Design review of a minibinder against a Cellulophaga PH domain-containing protein

The target was a PH domain-containing protein from Cellulophaga, possibly just one domain of it.

Target sequence: MNTKLFYNHEEDRSIMMKKDKEELRNWISNLEFIAEELGYLIEIESRIANQKTIKQELHNLQKENAEMVVEMRRYNNTTLGNLECDTVECDAFYLENHERKRNEYLAHIRKYRKTKTKTFSLILLKTA

Starting binder sequence: SLEETFELLLKVLHKIKKRLGSNSSPEEYRFYYELKDITRRIAEALKEKGDDTAEEKLKAIEN

Here is the predicted structure of the unmutated complex.
């Protein structure tokens, strides 16, 4: 792709917004895969491990994941889809909000990966 | 039962494998291989218990 680089605030903002939109698109796609994976993990855990604590963690993650999909789709359609900023204060507000969403997403992903590892470990223990 | 568990996991494995491709993310492949390893270990446990179909089950995982 041939790209001309321009050194001004409007071009930098445009590049940042494009990257943020792509990042959000990737978050939503990953959350949708996690929703499918959680369905499998819940069924497998119930049949093999059937442990109350991990079962509850998986169901809590399923609810959290579904809520986050709705939240991120709304963010994509409202804030990122229609953002027009003409002040430094508006730019700062947007940046803080997006960073908050990113941290929220990353915390959810870390929690999912930890619970998935626990689930697989328990399944292996129960089949020995 | 251990055999019923194997059949469930094999079914999930095959469903995921059909969706995997060159554009699939590393995370999608990771989940598949983790589940595949668990499924293989269950087939090996069946083999230790004298299941006559264990070798067929192991081959099915690789399909």
């Amino acid at each position: 792709m041939n790209t001309k680089l321009f050194y001004n605030h409007e071009e930098d903002r445009s590049i940042m917004m494009k990257k943020d939109k792509e990042e959000l698109r990737n978050w939503i796609s990953n959350l949708e895969f996690i929703a499918e994976e959680l369905g499998y993990l819940i069924e497998i855990e119930s049949r093999i491990a059937n442990q109350k604590t991990i079962k509850q963690e998986l169901h809590n993650l399923q609810k959290e994941n579904a809520e986050m999909v709705v939240e991120m789709r709304r963010y994509n359609n409202t804030t990122l889809g229609n953002l027009e900023c003409d002040t430094v204060e508006c730019d700062a507000f947007y940046l803080e909000n997006h960073e908050r969403k990113r941290n929220e997403y990353l915390a959810h992903i870390r929690k999912y990966r930890k619970t998935k590892t626990k689930t697989f470990s328990l399944i292996l223990l129960k089949t020995a | 039962s251990l055999e019923e568990t194997f059949e469930l996991l094999l079914k999930v494995l095959h469903k995921i494998k059909k969706r995997l491709g060159s554009n699939s993310s590393p995370e999608e492949y990771r989940f598949y291989y983790e589940l595949k390893d668990i499924t293989r270990r269950i087939a090996e446990a069946l083999k230790e218990k004298g299941d006559d179909t264990a070798e067929e089950k192991l081959k099915a995982i690789e399909n």

All structures and binding outcomes described here were computed, and none was measured.

The first design combined L9E, in the binder's first helix, with L35R, in its second. L9 had rested against the target's I44, which L35 only grazed. Predicted affinity decreased sharply from that of the starting binder, the running best, and the model could not place the variant reliably. Charged side chains beside hydrophobic I44 were probably costly, though the effects of the two mutations could not be separated.

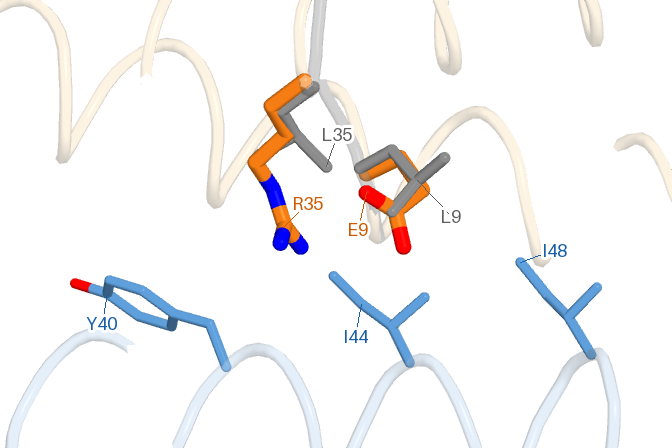
L9E and L35R overlaid on the earlier pose near target Y40, I44 and I48, with old side chains gray, new ones orange and target residues blue. Dashes in these pictures mark polar contacts in a single prediction; the text goes by what most predictions agree on, which may be fewer bonds.

L8K changed a first-helix leucine that lay against the target's E43 and R47. Predicted binding was reduced. The lysine kept the contact with R47 but lost E43, forming no salt bridge to it. Leucine may have better suited the hydrocarbon stems of these residues, without bringing a positive charge near R47.

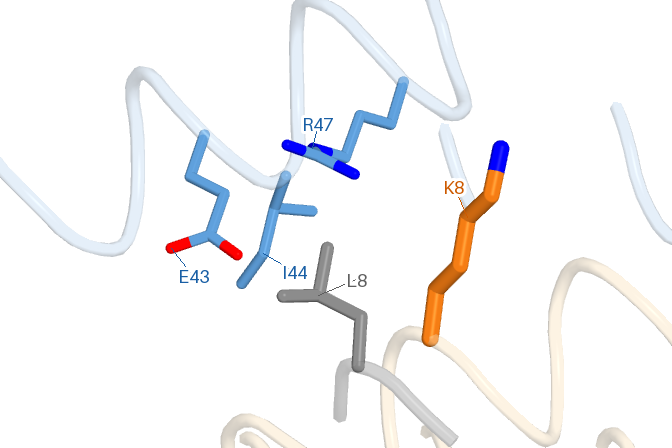
L8K beside target E43, I44 and R47.

F31D replaced a second-helix phenylalanine that sat among the target's E37, L41, K116 and F120. The mutation was predicted to be severely damaging, and no dependable binding arrangement emerged. Aspartate likely left the hydrophobic space by L41 and F120 unfilled while putting a negative charge near E37.

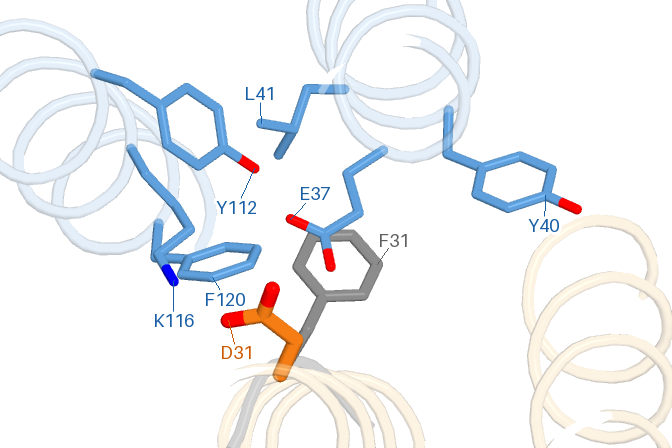
F31D overlaid on the earlier pose, among target E37, L41, K116 and F120.

Another design paired F31Y, at that same site, with V12G, which removed a first-helix side chain touching the target's Y40. Predicted affinity decreased steeply, and the complex was too uncertain to read contacts from. Glycine could have weakened the helix and left a gap at Y40, or the tyrosine hydroxyl could have been hard to accommodate. Neither mutation was tested alone.

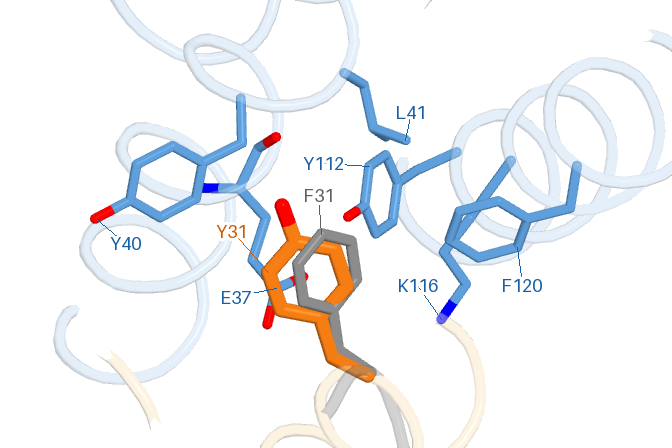
F31Y overlaid on the earlier pose, among target E37, Y40, L41, K116 and F120.

F31I put a branched aliphatic side chain in place of the ring that contacted the target's E37, L41, K116 and F120. Predicted binding was greatly reduced. The binder adopted a different pose, in which I31 met the target's I48 instead. This suggested that the original site needed the size and flat shape of phenylalanine as well as its hydrophobicity.

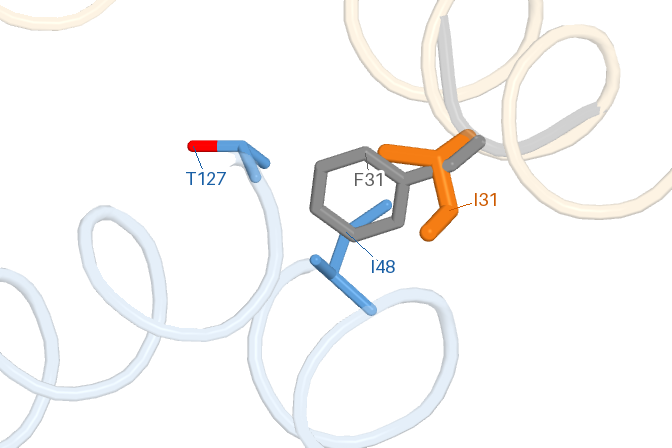
F31I with target I48 and T127, the old binder overlaid on the new pose.

R41V shortened a second-helix arginine that leaned on the target's L124. It was predicted to be tolerated, with no clear gain, and the running best stayed the same. Valine also reached L124, so the contact probably depended on hydrocarbon surface more than on charge.

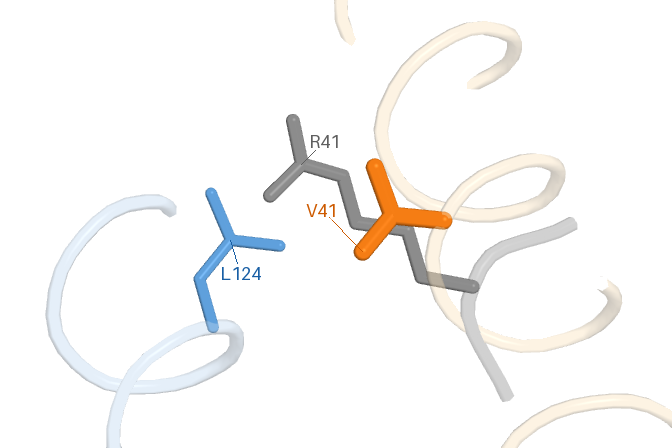
R41V beside target L124.

L8A and K15F were made together in the first helix, where L8 had touched the target's E43 and R47, and K15 its Y40. The pair was expected to hurt badly, and the model found no convincing placement for the binder. Lost packing at position 8 would be consistent with L8K, but the bulky ring at position 15 could also have been responsible.

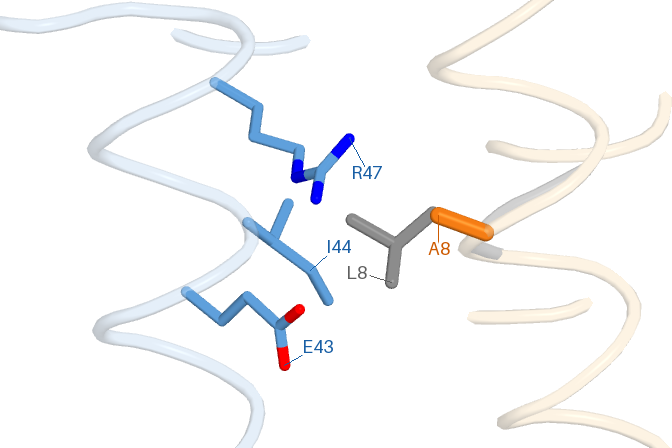
L8A overlaid on the earlier pose, near target E43, I44 and R47.

E34F changed a second-helix glutamate that formed a salt bridge with the target's K116 and lay against its F120. Predicted affinity decreased. The new ring reached the target's F120, I123 and L124, but the salt bridge was gone and the binder's I38 lost F120. The added hydrophobic contact apparently did not make up for those losses.

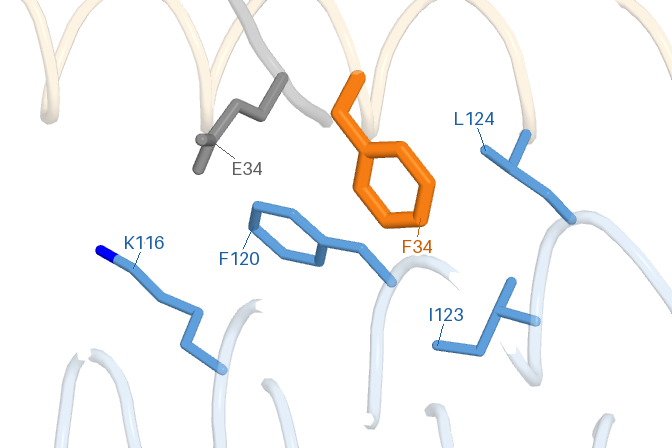
E34F with target K116, F120, I123 and L124.

F31H offered a smaller, more polar ring to the site formed by the target's E37, L41, K116 and F120. Predicted binding was reduced, though less than with aspartate or isoleucine. H31 retained K116 and F120 but lost E37 and L41. Elsewhere, binder V12 gained target I44, binder K15 bridged to target E36, and binder E34 reached target L124. However, the binder's E28, E34 and I38 lost the target's F33, K116 and F120, respectively. A flat ring seemed to preserve part of the fit, with histidine too small or polar to supply the rest.

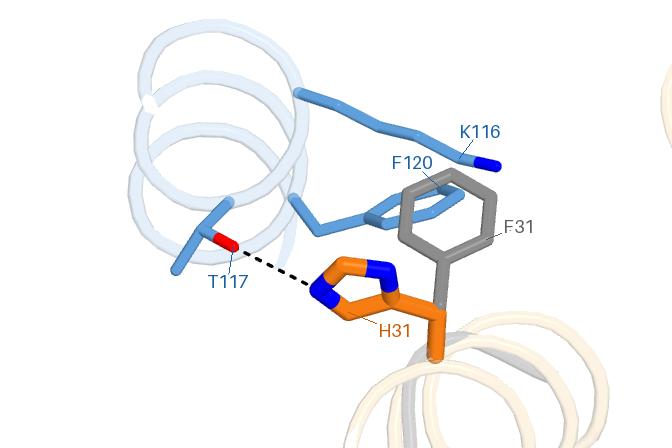
F31H near target K116, T117 and F120, the old binder overlaid on the new pose.

E34R reversed the charge of the glutamate that paired with the target's K116 and touched its F120. The change was predicted to be highly damaging, leaving no trustworthy model of the complex. Repulsion from K116 was a plausible cause, and would explain why arginine fared worse than uncharged phenylalanine.

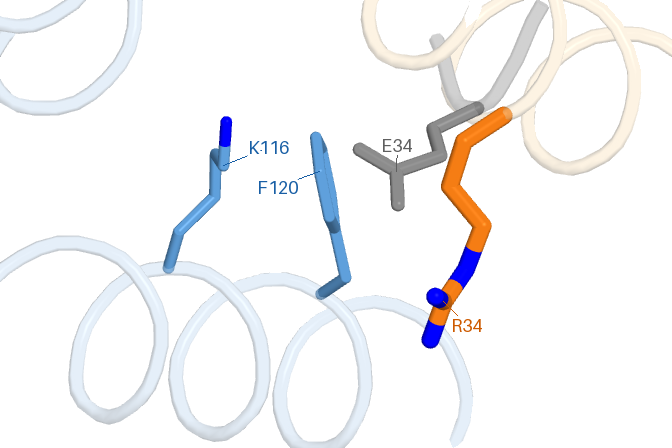
E34R near target K116 and F120.

I42S placed a small polar residue in the second helix, where isoleucine had pressed against the target's T127. Predicted affinity increased, and this design became the running best. Serine only brushed T127, but the binder's L8 and L9 gained contact with the target's I48, and its V12 with the target's I44. Removing bulk may have let the first helix settle closer to this hydrophobic stretch.

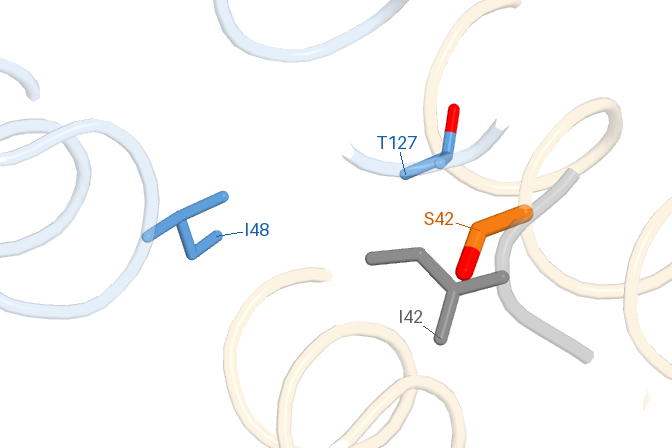
I42S with target I48 and T127.

On that background, F31M and E34V replaced the ring lodged among the target's E37, L41, K116 and F120, along with the glutamate that paired with K116. Predicted binding fell far below the running best, and the binder's position was unresolved. Both positions had been sensitive to single mutations, so either could have accounted for the loss.

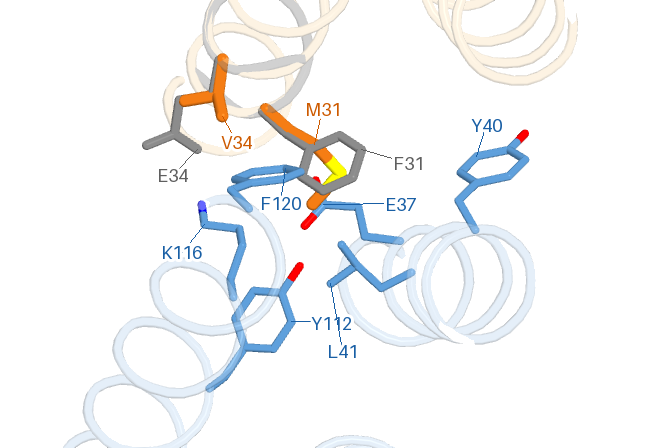
F31M and E34V overlaid on the earlier pose, near target E37, L41, K116 and F120.

E28Q removed the charge from a residue near the start of the second helix that touched the target's F33. Predicted binding was essentially unchanged, and the mutation was not kept. Glutamine made the same contact, suggesting that the negative charge mattered little here.

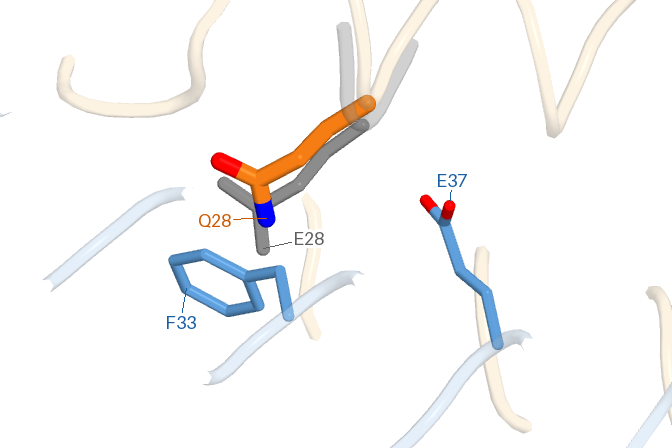
E28Q near target F33 and E37.

T5A trimmed a first-helix threonine that sat against the target's I48. It was predicted to be advantageous and joined I42S in the running best. Alanine still touched I48, and the binder's A45 gained a contact with the target's A128. A smaller, nonpolar side chain may have allowed a closer approach, and alanine's preference for helices may also have contributed.

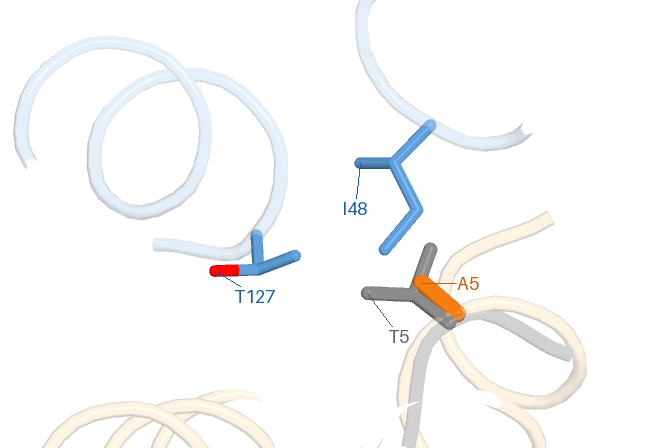
T5A with target I48 and T127.

R19A and L35F were tried together. In the first helix, R19 had formed a salt bridge with the target's E36; in the second, L35 had made only marginal contact with the target's I44 and F120. The pair was predicted to be tolerated but did not displace the running best. F35 engaged I44 and F120 more fully, while A19 gave up E36 and just skimmed the target's Y40. Binder K15 gained a salt bridge to target E43, but binder E28 came near the like-charged target E36, binder E27 lost its bridge to target R113, and binder E34 lost target F120. Gains and losses may have cancelled.

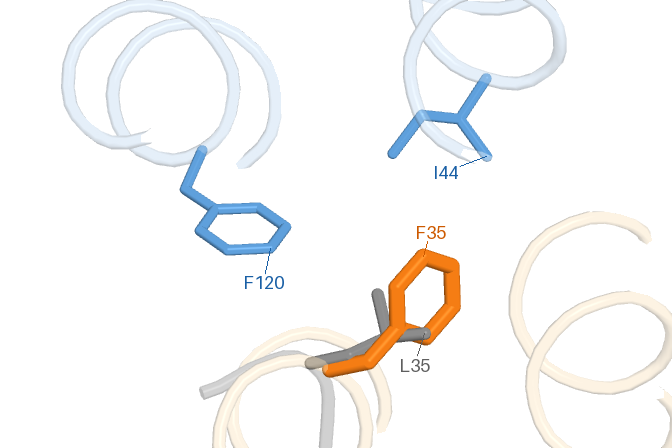
L35F between target I44 and F120.

L35Y and I38A were combined in the second helix, where L35 lightly touched the target's I44 and F120, and I38 lay against its F120 and L124. Predicted affinity decreased greatly. Y35 contacted the target's E37 and F120, and A38 kept only F120. In the first helix, L8 lost the target's E43, and L9 lost its I44 and I48. Since phenylalanine had been accommodated at position 35 alongside R19A, the tyrosine hydroxyl or the reduced bulk at 38 seemed likelier causes than the ring itself.

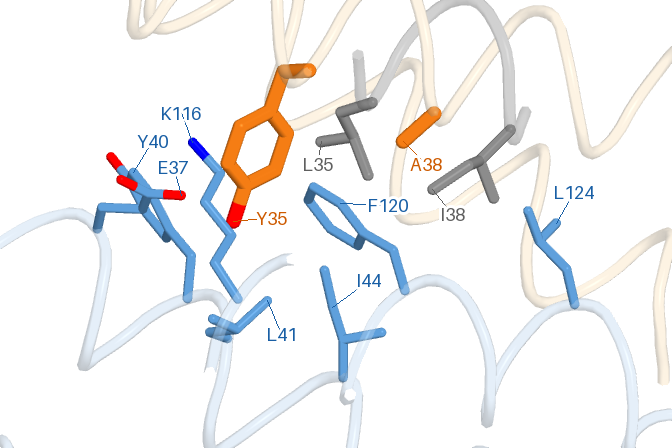
L35Y and I38A with target E37, I44, F120 and L124.

E27D and E28F changed neighbors at the start of the second helix. E27 had formed salt bridges with the target's R113 and K116, and E28 had touched its F33. Predicted binding was improved, and both mutations entered the running best. D27 kept the bridge to R113, F28 lay against the target's F33 and E37, and the binder's loop residues S24 and S25 also reached F33. Neither position 27 nor the binder's E34 still bridged to K116. Better coverage of F33 plausibly outweighed those losses, although neither mutation was isolated.

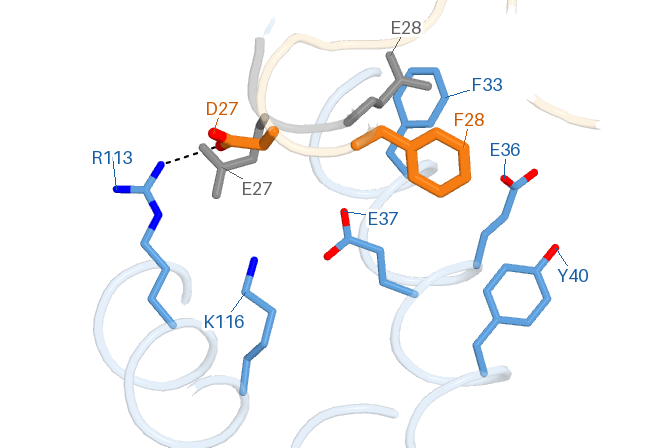
E28F and E27D with target F33, E37, R113 and K116.

R30A removed a second-helix arginine that had been near the target's R113 in the starting binder but had no persistent target contact in the running best. Predicted binding was about unchanged, and the mutation was not carried forward. Alanine made no lasting contact either, so this position probably lay outside the working interface.

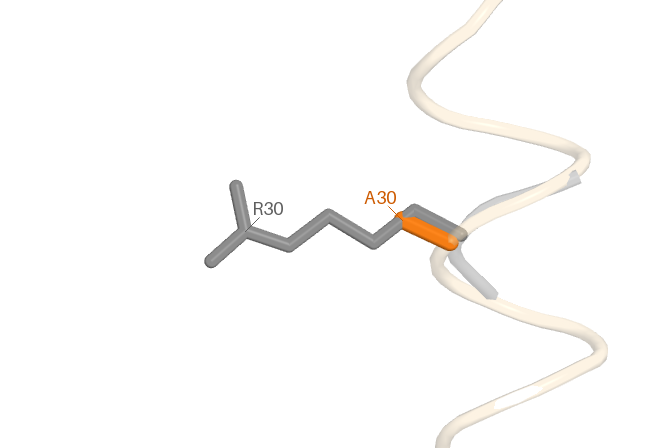
R30A, with no target residue close enough to be drawn.

The best design overall carried T5A, E27D, E28F and I42S. Its predicted binding was far better than the starting binder's, and its interface was modelled with confidence.

Final binder sequence: SLEEAFELLLKVLHKIKKRLGSNSSPDFYRFYYELKDITRRSAEALKEKGDDTAEEKLKAIEN

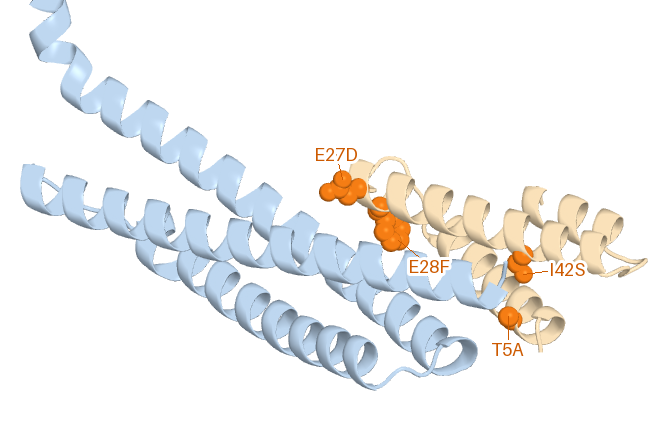
The final complex, with the target pale blue, the binder pale orange and the side chains that differ from the start as orange spheres.

For this target, the predictions favored a well-fitted hydrophobic interface centered on the binder's F31, which ended up among the target's E37, Y40, L41, K116 and F120. Every design that replaced it lost predicted affinity. The binder's L8, L9 and V12 covered the target's stretch from Y40 to I48, binder L35 met target I44, and binder I38 covered target F120 and L124. These positions appeared to need substantial nonpolar side chains, although only L8 was tested alone.

Around that core, the predictions favored small residues at binder positions 5 and 42, near the target's I48 and T127, and phenylalanine at 28 against the target's F33, together with aspartate at 27 facing its R113. Glutamate remained the preferred residue at 34, even though its salt bridge did not survive in the final model. Binder positions 30 and 41 accepted the smaller residues tried there. The changes to avoid were replacing F31, putting a positive charge at 8 or 34, adding a bulky ring at 34 and, on the weaker evidence of paired mutations, charging or hollowing out the hydrophobic core.